The target was a biliverdin-producing heme oxygenase from Roseobacteraceae, possibly a single domain of the full protein. Its binding site was formed mostly by helices and an adjoining loop, with hydrophobic side chains lying among charged and polar ones.

Target sequence: MLPDFRKALKDATQPDHERVDRLLSAFDIATRDGFASFLAVHRRCYLAMLRAAAPGGTASNSLDGMLADIEIDLATLNAPHDVDPAPVAKQVDALALDYLIEGSRLGTQVLKRAWAGSRDPIVQEARAYFTTAPISGRWAEVCRALSEIPADSPRAETIIRDTKRLFGMFHDEAGNIIASQNPAAEVMS

Starting design, a 66-residue minibinder: NDFLMKYFEKIMKKHSPFSIFDPKELAEELEKRGISKEEIIEGLRKFFKENGFSKELLEDLIELIR

Predicted starting complex, target first:
């Protein structure tokens, strides 16, 4: 019998999320500009994921809530929020969406500590994204659903591919925002 | 206690914001070191409380460890 697909998915996509985390760490979320940039990357990517999500489903509802929080915080930061969504294929496996959305919530708590340490009153007031409580049981449900997928199945391959694509989208959008703020850095690309 | 808090901090520094650590793997590694599931769960409760982390996420982690 093949090993648990959840472990296989984590192992297969670990390098992809580590690349994204490295780029996102360039945004100092304790500052206005760093936090606005961080939120802009997430807004562009969550809008793209919303287009790929089943209407009225769990992922769509979660994305709507997170996007609403981002809009509140961008307004508080007096930052632009009229940016185009990231490009992503419309056909994304629902478990890849759920994995990325629910799997990132714990790491977001670590970022919440960094954000909460801000001494800037405007950053402190931009609190919608980090203080909305997640719904209990969602991550455990995703993990159980992933464990039911045979690791050698065509769906397992699709979920891995789609998860890598979603991380790639975040990586590309973070890079685009960084490049737009530092024109001199483009010489090195 | 102090070992667990330092261990959890180390793990959390490696996983952000797309932290995809597996709580069951974490528990298995700590159990190999002689730390019971009960001790792991109590350590997580303390760690989350001290850091102001979500109670909802803590309950998910506990469920996955059991």
């Amino acid at each position: 019998m093949l090993p648990d697909f959840r472990k296989a998915l984590k192992d297969a996509t670990q390098p992809d999320h580590e690349r994204v985390d490295r780029l996102l760490s360039a945004f100092d979320i304790a500052t206005r500009d760093g936090f606005a940039s961080f939120l802009a990357v997430h807004r562009r990517c969550y809008l793209a994921m919303l287009r790929a999500a089943a209407p009225g489903g769990t992922a769509s509802n979660s994305l709507d809530g997170m996007l609403a929080d981002i809009e509140i915080d961008l307004a508080t930061l007096n930052a632009p929020h009229d940016v185009d969504p990231a490009p992503v294929a419309k056909q994304v496996d629902a478990l890849a969406l759920d994995y990325l959305i629910e799997g990132s919530r714990l790491g977001t708590q670590v970022l919440k500590r960094a954000w909460a340490g801000s001494r800037d009153p405007i950053v402190q007031e931009a609190r919608a994204y980090f203080t909305t409580a997640p719904i209990s049981g969602r991550w455990a449900e995703v993990c159980r659903a992933l464990s039911e997928i045979p690791a050698d199945s065509p769906r397992a391959e699709t979920i891995i591919r789609d998860t890598k694509r979603l991380f790639g989208m975040f990586h590309d959008e973070a890079g685009n925002i960084i490049a737009s703020q530092n024109p001199a850095a483009e010489v090195m690309s | 206690n102090d070992f667990l808090m330092k261990y959890f901090e180390k793990i959390m520094k490696k996983h952000s914001p797309f932290s995809i650590f597996d709580p069951k793997e974490l528990a298995e590694e700590l159990e190999k070191r002689g730390i019971s599931k009960e001790e792991i769960i109590e350590g997580l409760r303390k760690f989350f409380k001290e850091n102001g982390f979500s109670k909802e996420l803590l309950e998910d982690l506990i469920e996955l460890i059991r």

All structures and outcomes here were computed, and none was measured at the bench. Each candidate was made from the running best and compared with it.

The binder replacements L57S/L61Y were predicted to be deleterious. In helix 4, Leu57 had rested against the target's Arg105, Gln109 and Pro134, whereas serine offered only a hydrogen bond to Gln109. Tyr61 kept the old leucine's contact with target Leu106 and also reached Trp139. Lost nonpolar surface at position 57 was a plausible cost, though this pair alone could not show it.

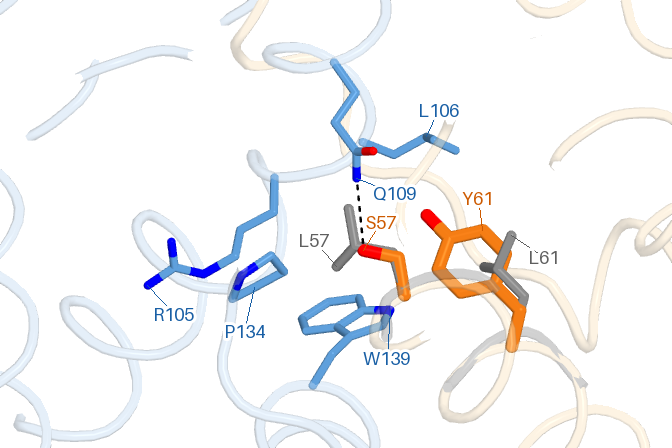
L57S/L61Y beside target Arg105, Leu106, Gln109, Pro134 and Trp139, with old side chains gray, new ones orange and target residues blue. These views use one predicted model apiece and draw its polar contacts as dashes; the discussion ignores those that don't recur across predictions.

M12I/L61Y was predicted to be neutral. Met12 in helix 1 had spanned the target's Leu106 and Val110, while the shorter, branched isoleucine reached only Val110. Tyr61 again met Leu106 and Trp139. Elsewhere, binder Phe53 gained contact with Leu106, and binder Leu57 lost Gln109 and Pro134. These exchanges apparently balanced.

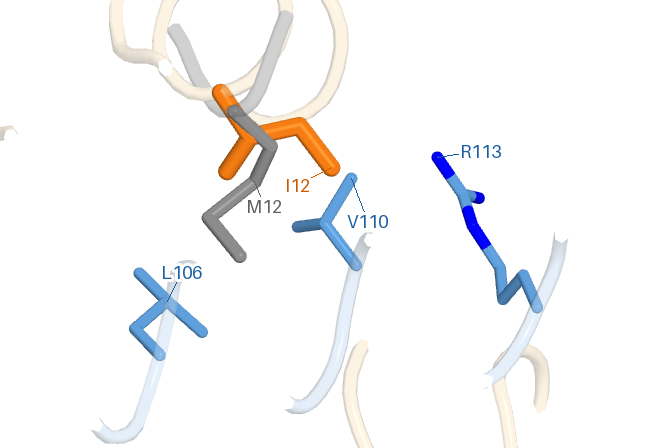
M12I with target Leu106, Val110 and Arg113.

On its own, L61Y left predicted binding about the same. The aromatic ring added target Trp139 to the existing Leu106 contact, but binder Phe18 lost its backbone hydrogen bond to the target's His17. Since tyrosine alone was tolerated, L57S was the likely liability in the first candidate. The starting design remained the running best.

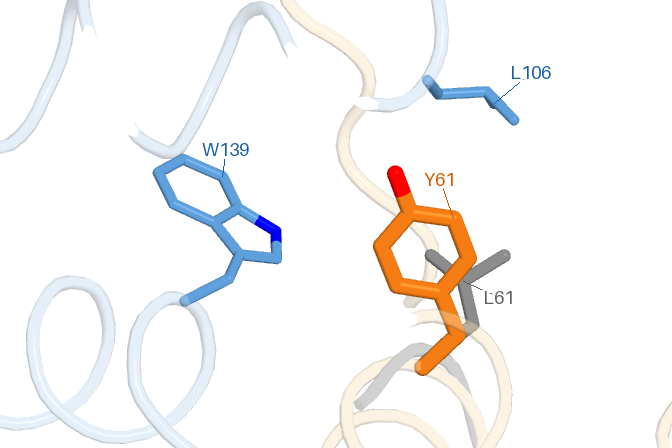
L61Y with target Leu106 and Trp139.

The F53L candidate was less likely to bind, by the model. From the loop before helix 4, Phe53 had covered the target's Gln109, Val110 and Arg113, and leucine retained only Gln109. A broad ring can lie across both a valine and the long stem of an arginine, a span that leucine seemed too small to cover.

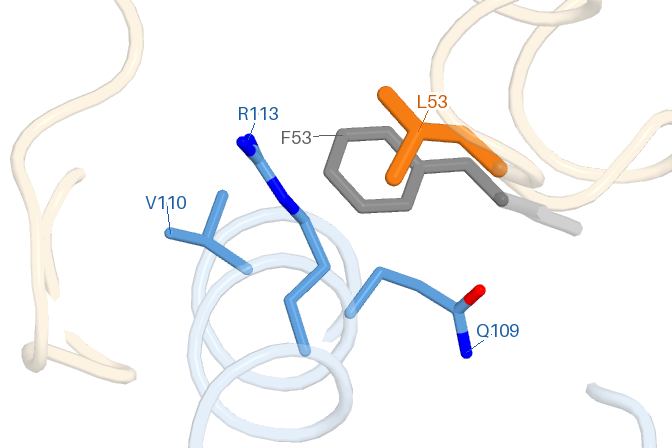
F53L with target Gln109, Val110 and Arg113.

H15A/F18L, both in the loop after helix 1, was predicted to be neutral. Binder His15 had no stable partner, and alanine there touched target Val110. Phe18 had sat among the target's His17, Val20, Leu24, Leu100, Ser104, Phe167 and Phe170, with a backbone hydrogen bond to His17. Leucine kept only Val20, Leu24, Phe167 and Phe170. New contacts from binder Pro17 to Phe38 and from the binder's Phe21 backbone to Trp139 may have compensated.

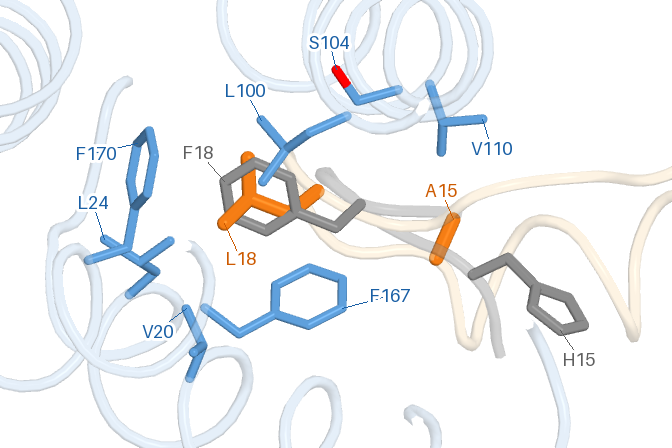
H15A/F18L with target Val20, Leu24, Leu100, Ser104, Val110, Phe167 and Phe170.

F18L/L61Y was predicted to stabilize the complex and became the running best. Leu18 again settled among the target's Val20, Leu24, Phe167 and Phe170, while Tyr61 bridged Leu106 and Trp139. In the binder loop, Pro17 reached target Phe38, Ser19 hydrogen-bonded to His17, and Phe21 paired backbone to backbone with Gly103. Binder Glu25 lost its salt bridge to Lys7, and Phe48 eased away from Leu106. The smaller residue at 18 may have let the loop seat better, but each replacement had appeared in a neutral candidate, so the credit belonged to the pair. Both were carried forward.

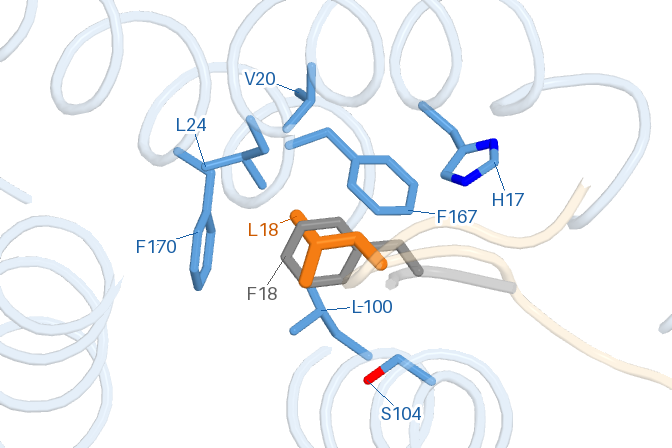
F18L with target His17, Val20, Leu24, Leu100, Ser104, Phe167 and Phe170.

K6E made no appreciable difference to predicted binding. Neither lysine nor glutamate at this helix 1 position held a lasting contact with the target, which probably explained why reversing the charge mattered so little.

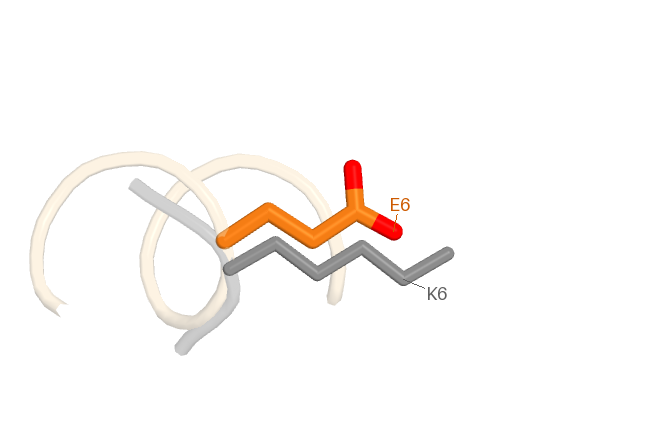
K6E, with no target residue near enough to be drawn.

D22Y/E25Q was predicted to be strongly deleterious. The binder's loop residue Asp22 had formed a salt bridge with target Arg6, and Glu25 in helix 2 another with Lys10. Tyrosine lay against Arg6, Lys10, Tyr99 and Trp139 and hydrogen-bonded to the Arg6 backbone, while glutamine only grazed Lys7 and Lys10. Binder Lys24 also came close to the like-charged Arg6. The added surface seemed a poor substitute for negative charge on this basic patch, although the two replacements could not be separated.

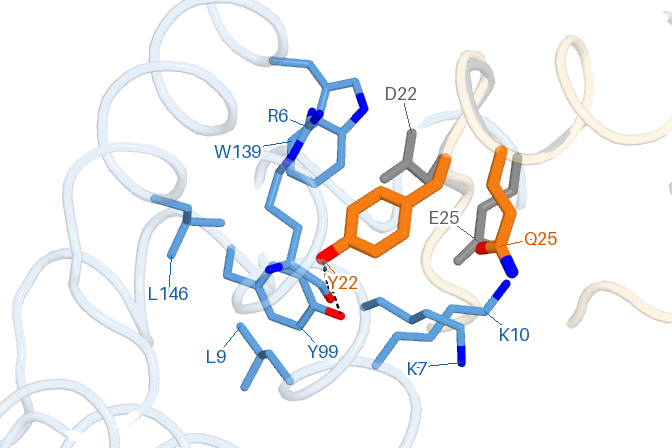
D22Y/E25Q with target Arg6, Lys7, Lys10, Tyr99 and Trp139.

With D60W, the model found binding far less likely. Asp60 in helix 4 had hydrogen-bonded to the backbone of the target's Gly137, Arg138 and Trp139, where a loop turns into a helix. A carboxylate suits the exposed amide groups of such a site. Tryptophan merely leaned on Ser136 and Gly137, and binder Glu63 lost its contact with Ala140. Removal of the polar anchor was the probable cause.

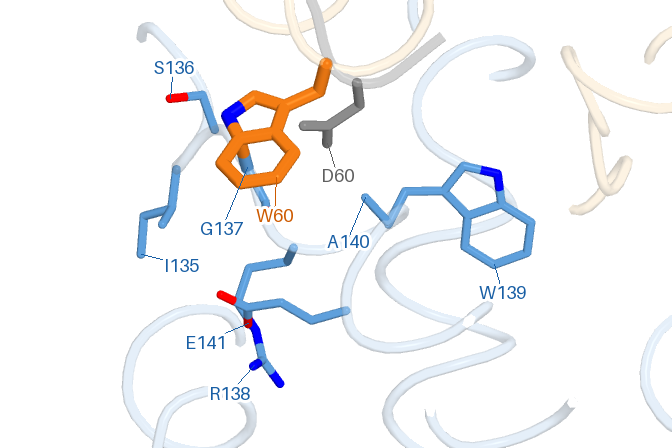
D60W with target Ser136, Gly137, Arg138, Trp139 and Ala140.

L64F was predicted to destabilize the complex. Near the end of helix 4, Leu64 had nestled against the target's Trp139, Ala140 and Cys143. Phenylalanine kept only Cys143 and reached Arg6 instead. Despite new contacts elsewhere, hydrogen bonds from binder Ser19, Phe21 and Asp60 to target His17, Trp139 and Gly137, respectively, were lost. The ring appeared to fit this spot poorly and to disturb the surrounding interface.

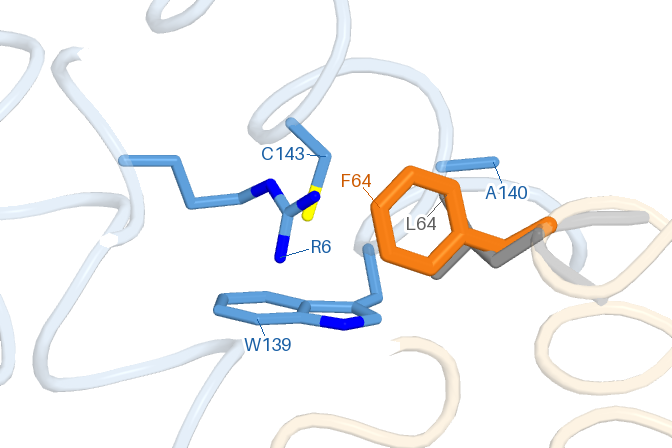
L64F with target Arg6, Trp139, Ala140 and Cys143.

The M12F/S19A candidate was also less likely to bind, by the model. Phe12 retained target Leu106 but gave up Val110. In the loop, Ser19 had hydrogen-bonded to the target's His17 through both backbone and side chain, whereas alanine only brushed His17, Gly103, Ser104 and Gly107. Either the missing hydroxyl or the less adaptable side chain at 12 could have been responsible.

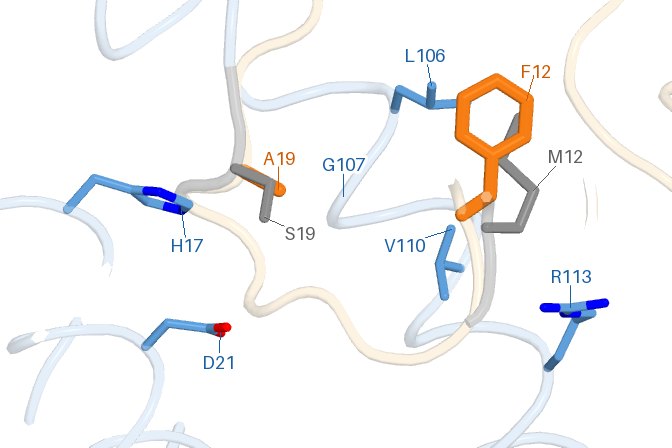
M12F/S19A with target His17, Asp21, Leu106, Gly107, Val110 and Arg113.

P17I/D60F was predicted to be severely deleterious. Binder Pro17 had touched the target's Leu24, Phe38 and Leu111, and Asp60 had held the backbone from Gly137 to Trp139. The model could not place this candidate reliably, so its new contacts could not be read. Another aromatic at 60 echoed D60W and might have sufficed, leaving the effect of isoleucine unknown.

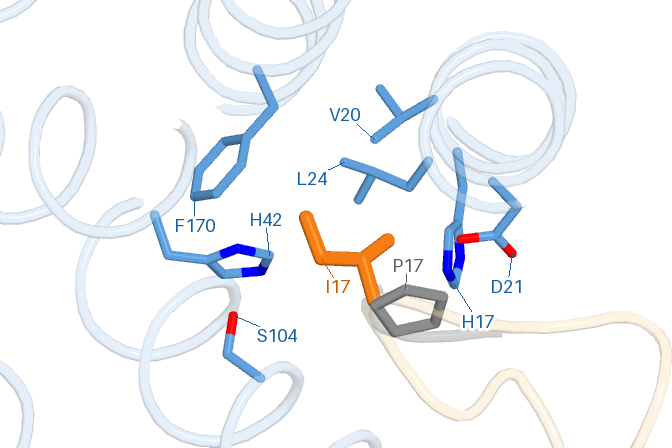
P17I with target His17, Val20, Asp21, Leu24, His42, Ser104 and Phe170.

Y61R was predicted to destabilize the complex greatly. Like tyrosine, arginine contacted the target's Leu106 and Trp139, and it added a hydrogen bond to the Glu102 backbone. However, binder Phe21 lost its backbone bonds to Gly103 and Trp139, and binder Phe53 left Leu106. Since both leucine and tyrosine had been accommodated here, a positive charge in these largely nonpolar surroundings was the likely problem.

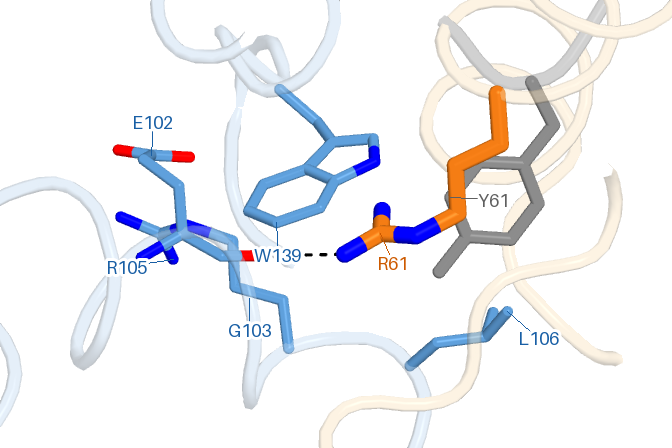
Y61R with target Glu102, Gly103, Arg105, Leu106 and Trp139.

K24Y/F48V made binding much less likely, by the model. Lys24 in helix 2 had only skimmed target Arg6, and tyrosine pressed against it. Phe48 in helix 3 had lightly touched Leu106, while valine had no steady partner. Binder Phe21 and Leu64 lost interactions with Trp139, and Glu63 left Ala140. The direct contacts hardly explained so large an effect. Phe48 may have supported the binder's own core, but it was not tested alone.

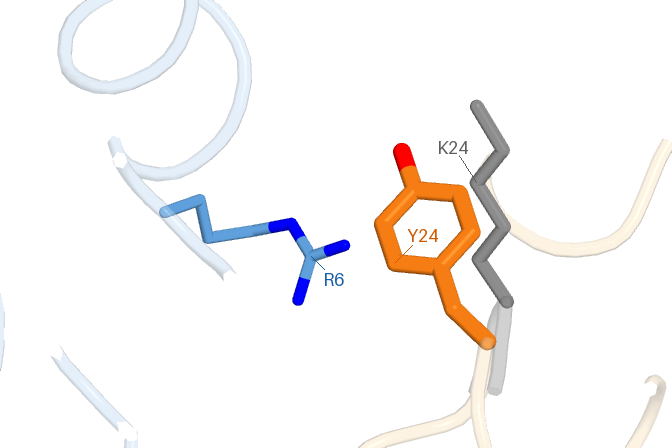
K24Y with target Arg6.

For D22S/L64N, the prediction was again strongly deleterious. Serine reduced the salt bridge with target Arg6 to a hydrogen bond, though binder Glu25 formed a new bridge to that arginine. Asn64 retained Trp139 but lost Ala140 and Cys143. The bonds from binder Phe21 to Trp139 and from Asp60 to Gly137 also disappeared. Removing an acid from a basic patch and putting an amide on a nonpolar one could both have contributed.

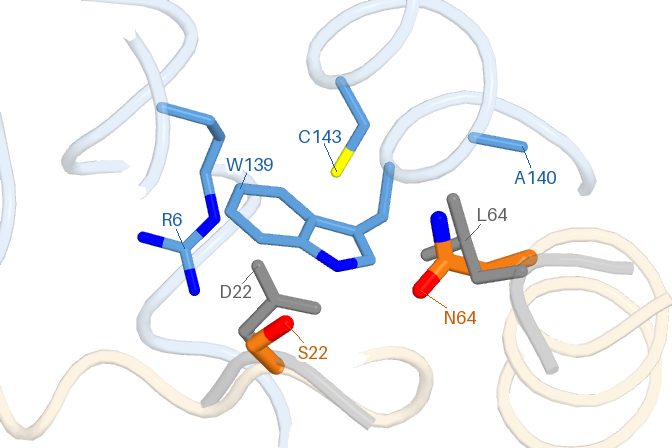
D22S/L64N with target Arg6, Trp139, Ala140 and Cys143.

F21L/L64I was predicted to be deleterious. Leu21 still touched the target's Leu106 but lacked the backbone hydrogen bonds that Phe21 had made to Gly103 and Trp139. Ile64 preserved leucine's contacts with Trp139, Ala140 and Cys143. This hinted that the ring at 21 helped position the loop backbone, although a cost from isoleucine, which favors helices less than leucine does, could not be excluded.

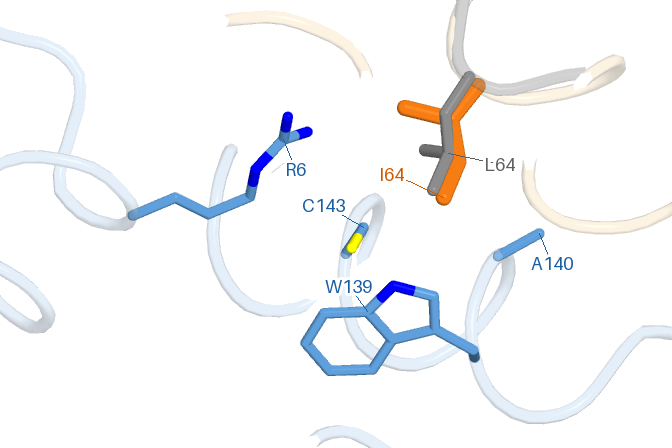
L64I with target Arg6, Trp139, Ala140 and Cys143.

P17A was predicted to be beneficial and became the running best. Alanine kept proline's contact with target Phe38, gave up Leu24 and Leu111, and gained a backbone hydrogen bond to the target's His17. Binder Ser16 also lay less snugly against target Asp21. Proline restricts the backbone and has no amide hydrogen, so exchanging it for a small residue may have allowed a bond worth more than the lost packing.

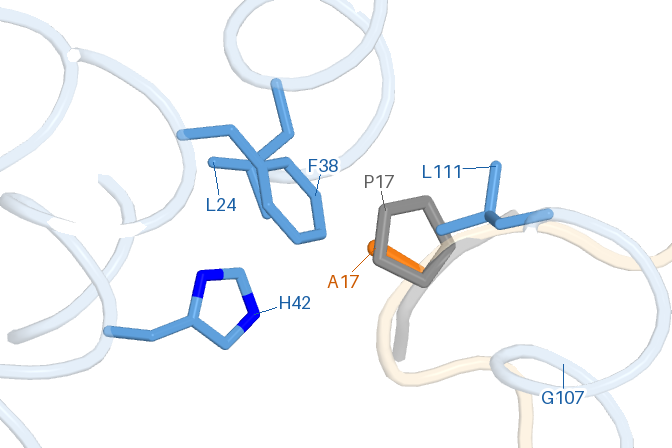
P17A with target Leu24, Phe38, His42, Gly107 and Leu111.

The P23A candidate was less likely to bind, by the model. At the start of helix 2, Pro23 had only fleeting contact with target Trp139, and alanine had no steady contact at all. Binder Glu25 regained its salt bridge to Lys7 but neared the like-charged Asp11, and Phe21 lost its backbone bonds to Gly103 and Trp139. This proline probably mattered by holding the preceding loop in shape.

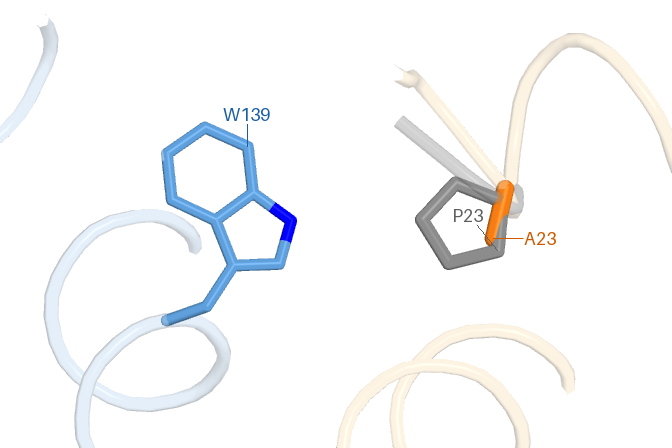
P23A with target Trp139.

The best design overall carried P17A/F18L/L61Y. It was predicted to bind better than the starting design, and its interface was modelled with confidence.

Final design: NDFLMKYFEKIMKKHSALSIFDPKELAEELEKRGISKEEIIEGLRKFFKENGFSKELLEDYIELIR

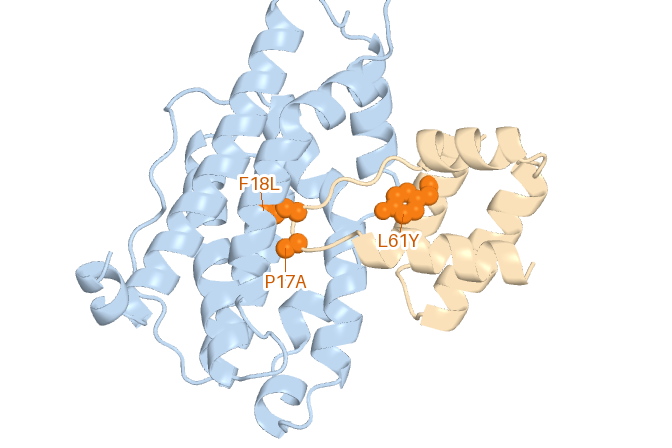
The final complex, with the target pale blue, the binder pale orange and the side chains that differ from the start shown as orange spheres.

For this target, the predictions favored a binder loop that combined hydrophobic packing with backbone hydrogen bonds. Alanine suited position 17, near the target's His17 and Phe38. Leucine suited position 18, among Val20, Leu24, Phe167 and Phe170, although it was predicted to help only when paired with Tyr61. The binder's Ser19 and Phe21 bonded to His17, Gly103 and Trp139, apparently supported by Pro23.

Around the target's Leu106 and Val110, the predictions favored nonpolar cover from methionine or isoleucine at binder position 12, phenylalanine at 53, leucine at 57 and tyrosine at 61, with Leu64 against Ala140 and Cys143. They favored aspartate at 60 for the target backbone from Gly137 to Trp139 and, on evidence from paired replacements, acids at 22 and 25 facing Arg6 and Lys10. They argued against aromatics at 60 or 64, a positive charge at 61, smaller side chains at 53 or 57, and trading salt bridges or backbone hydrogen bonds for extra bulk.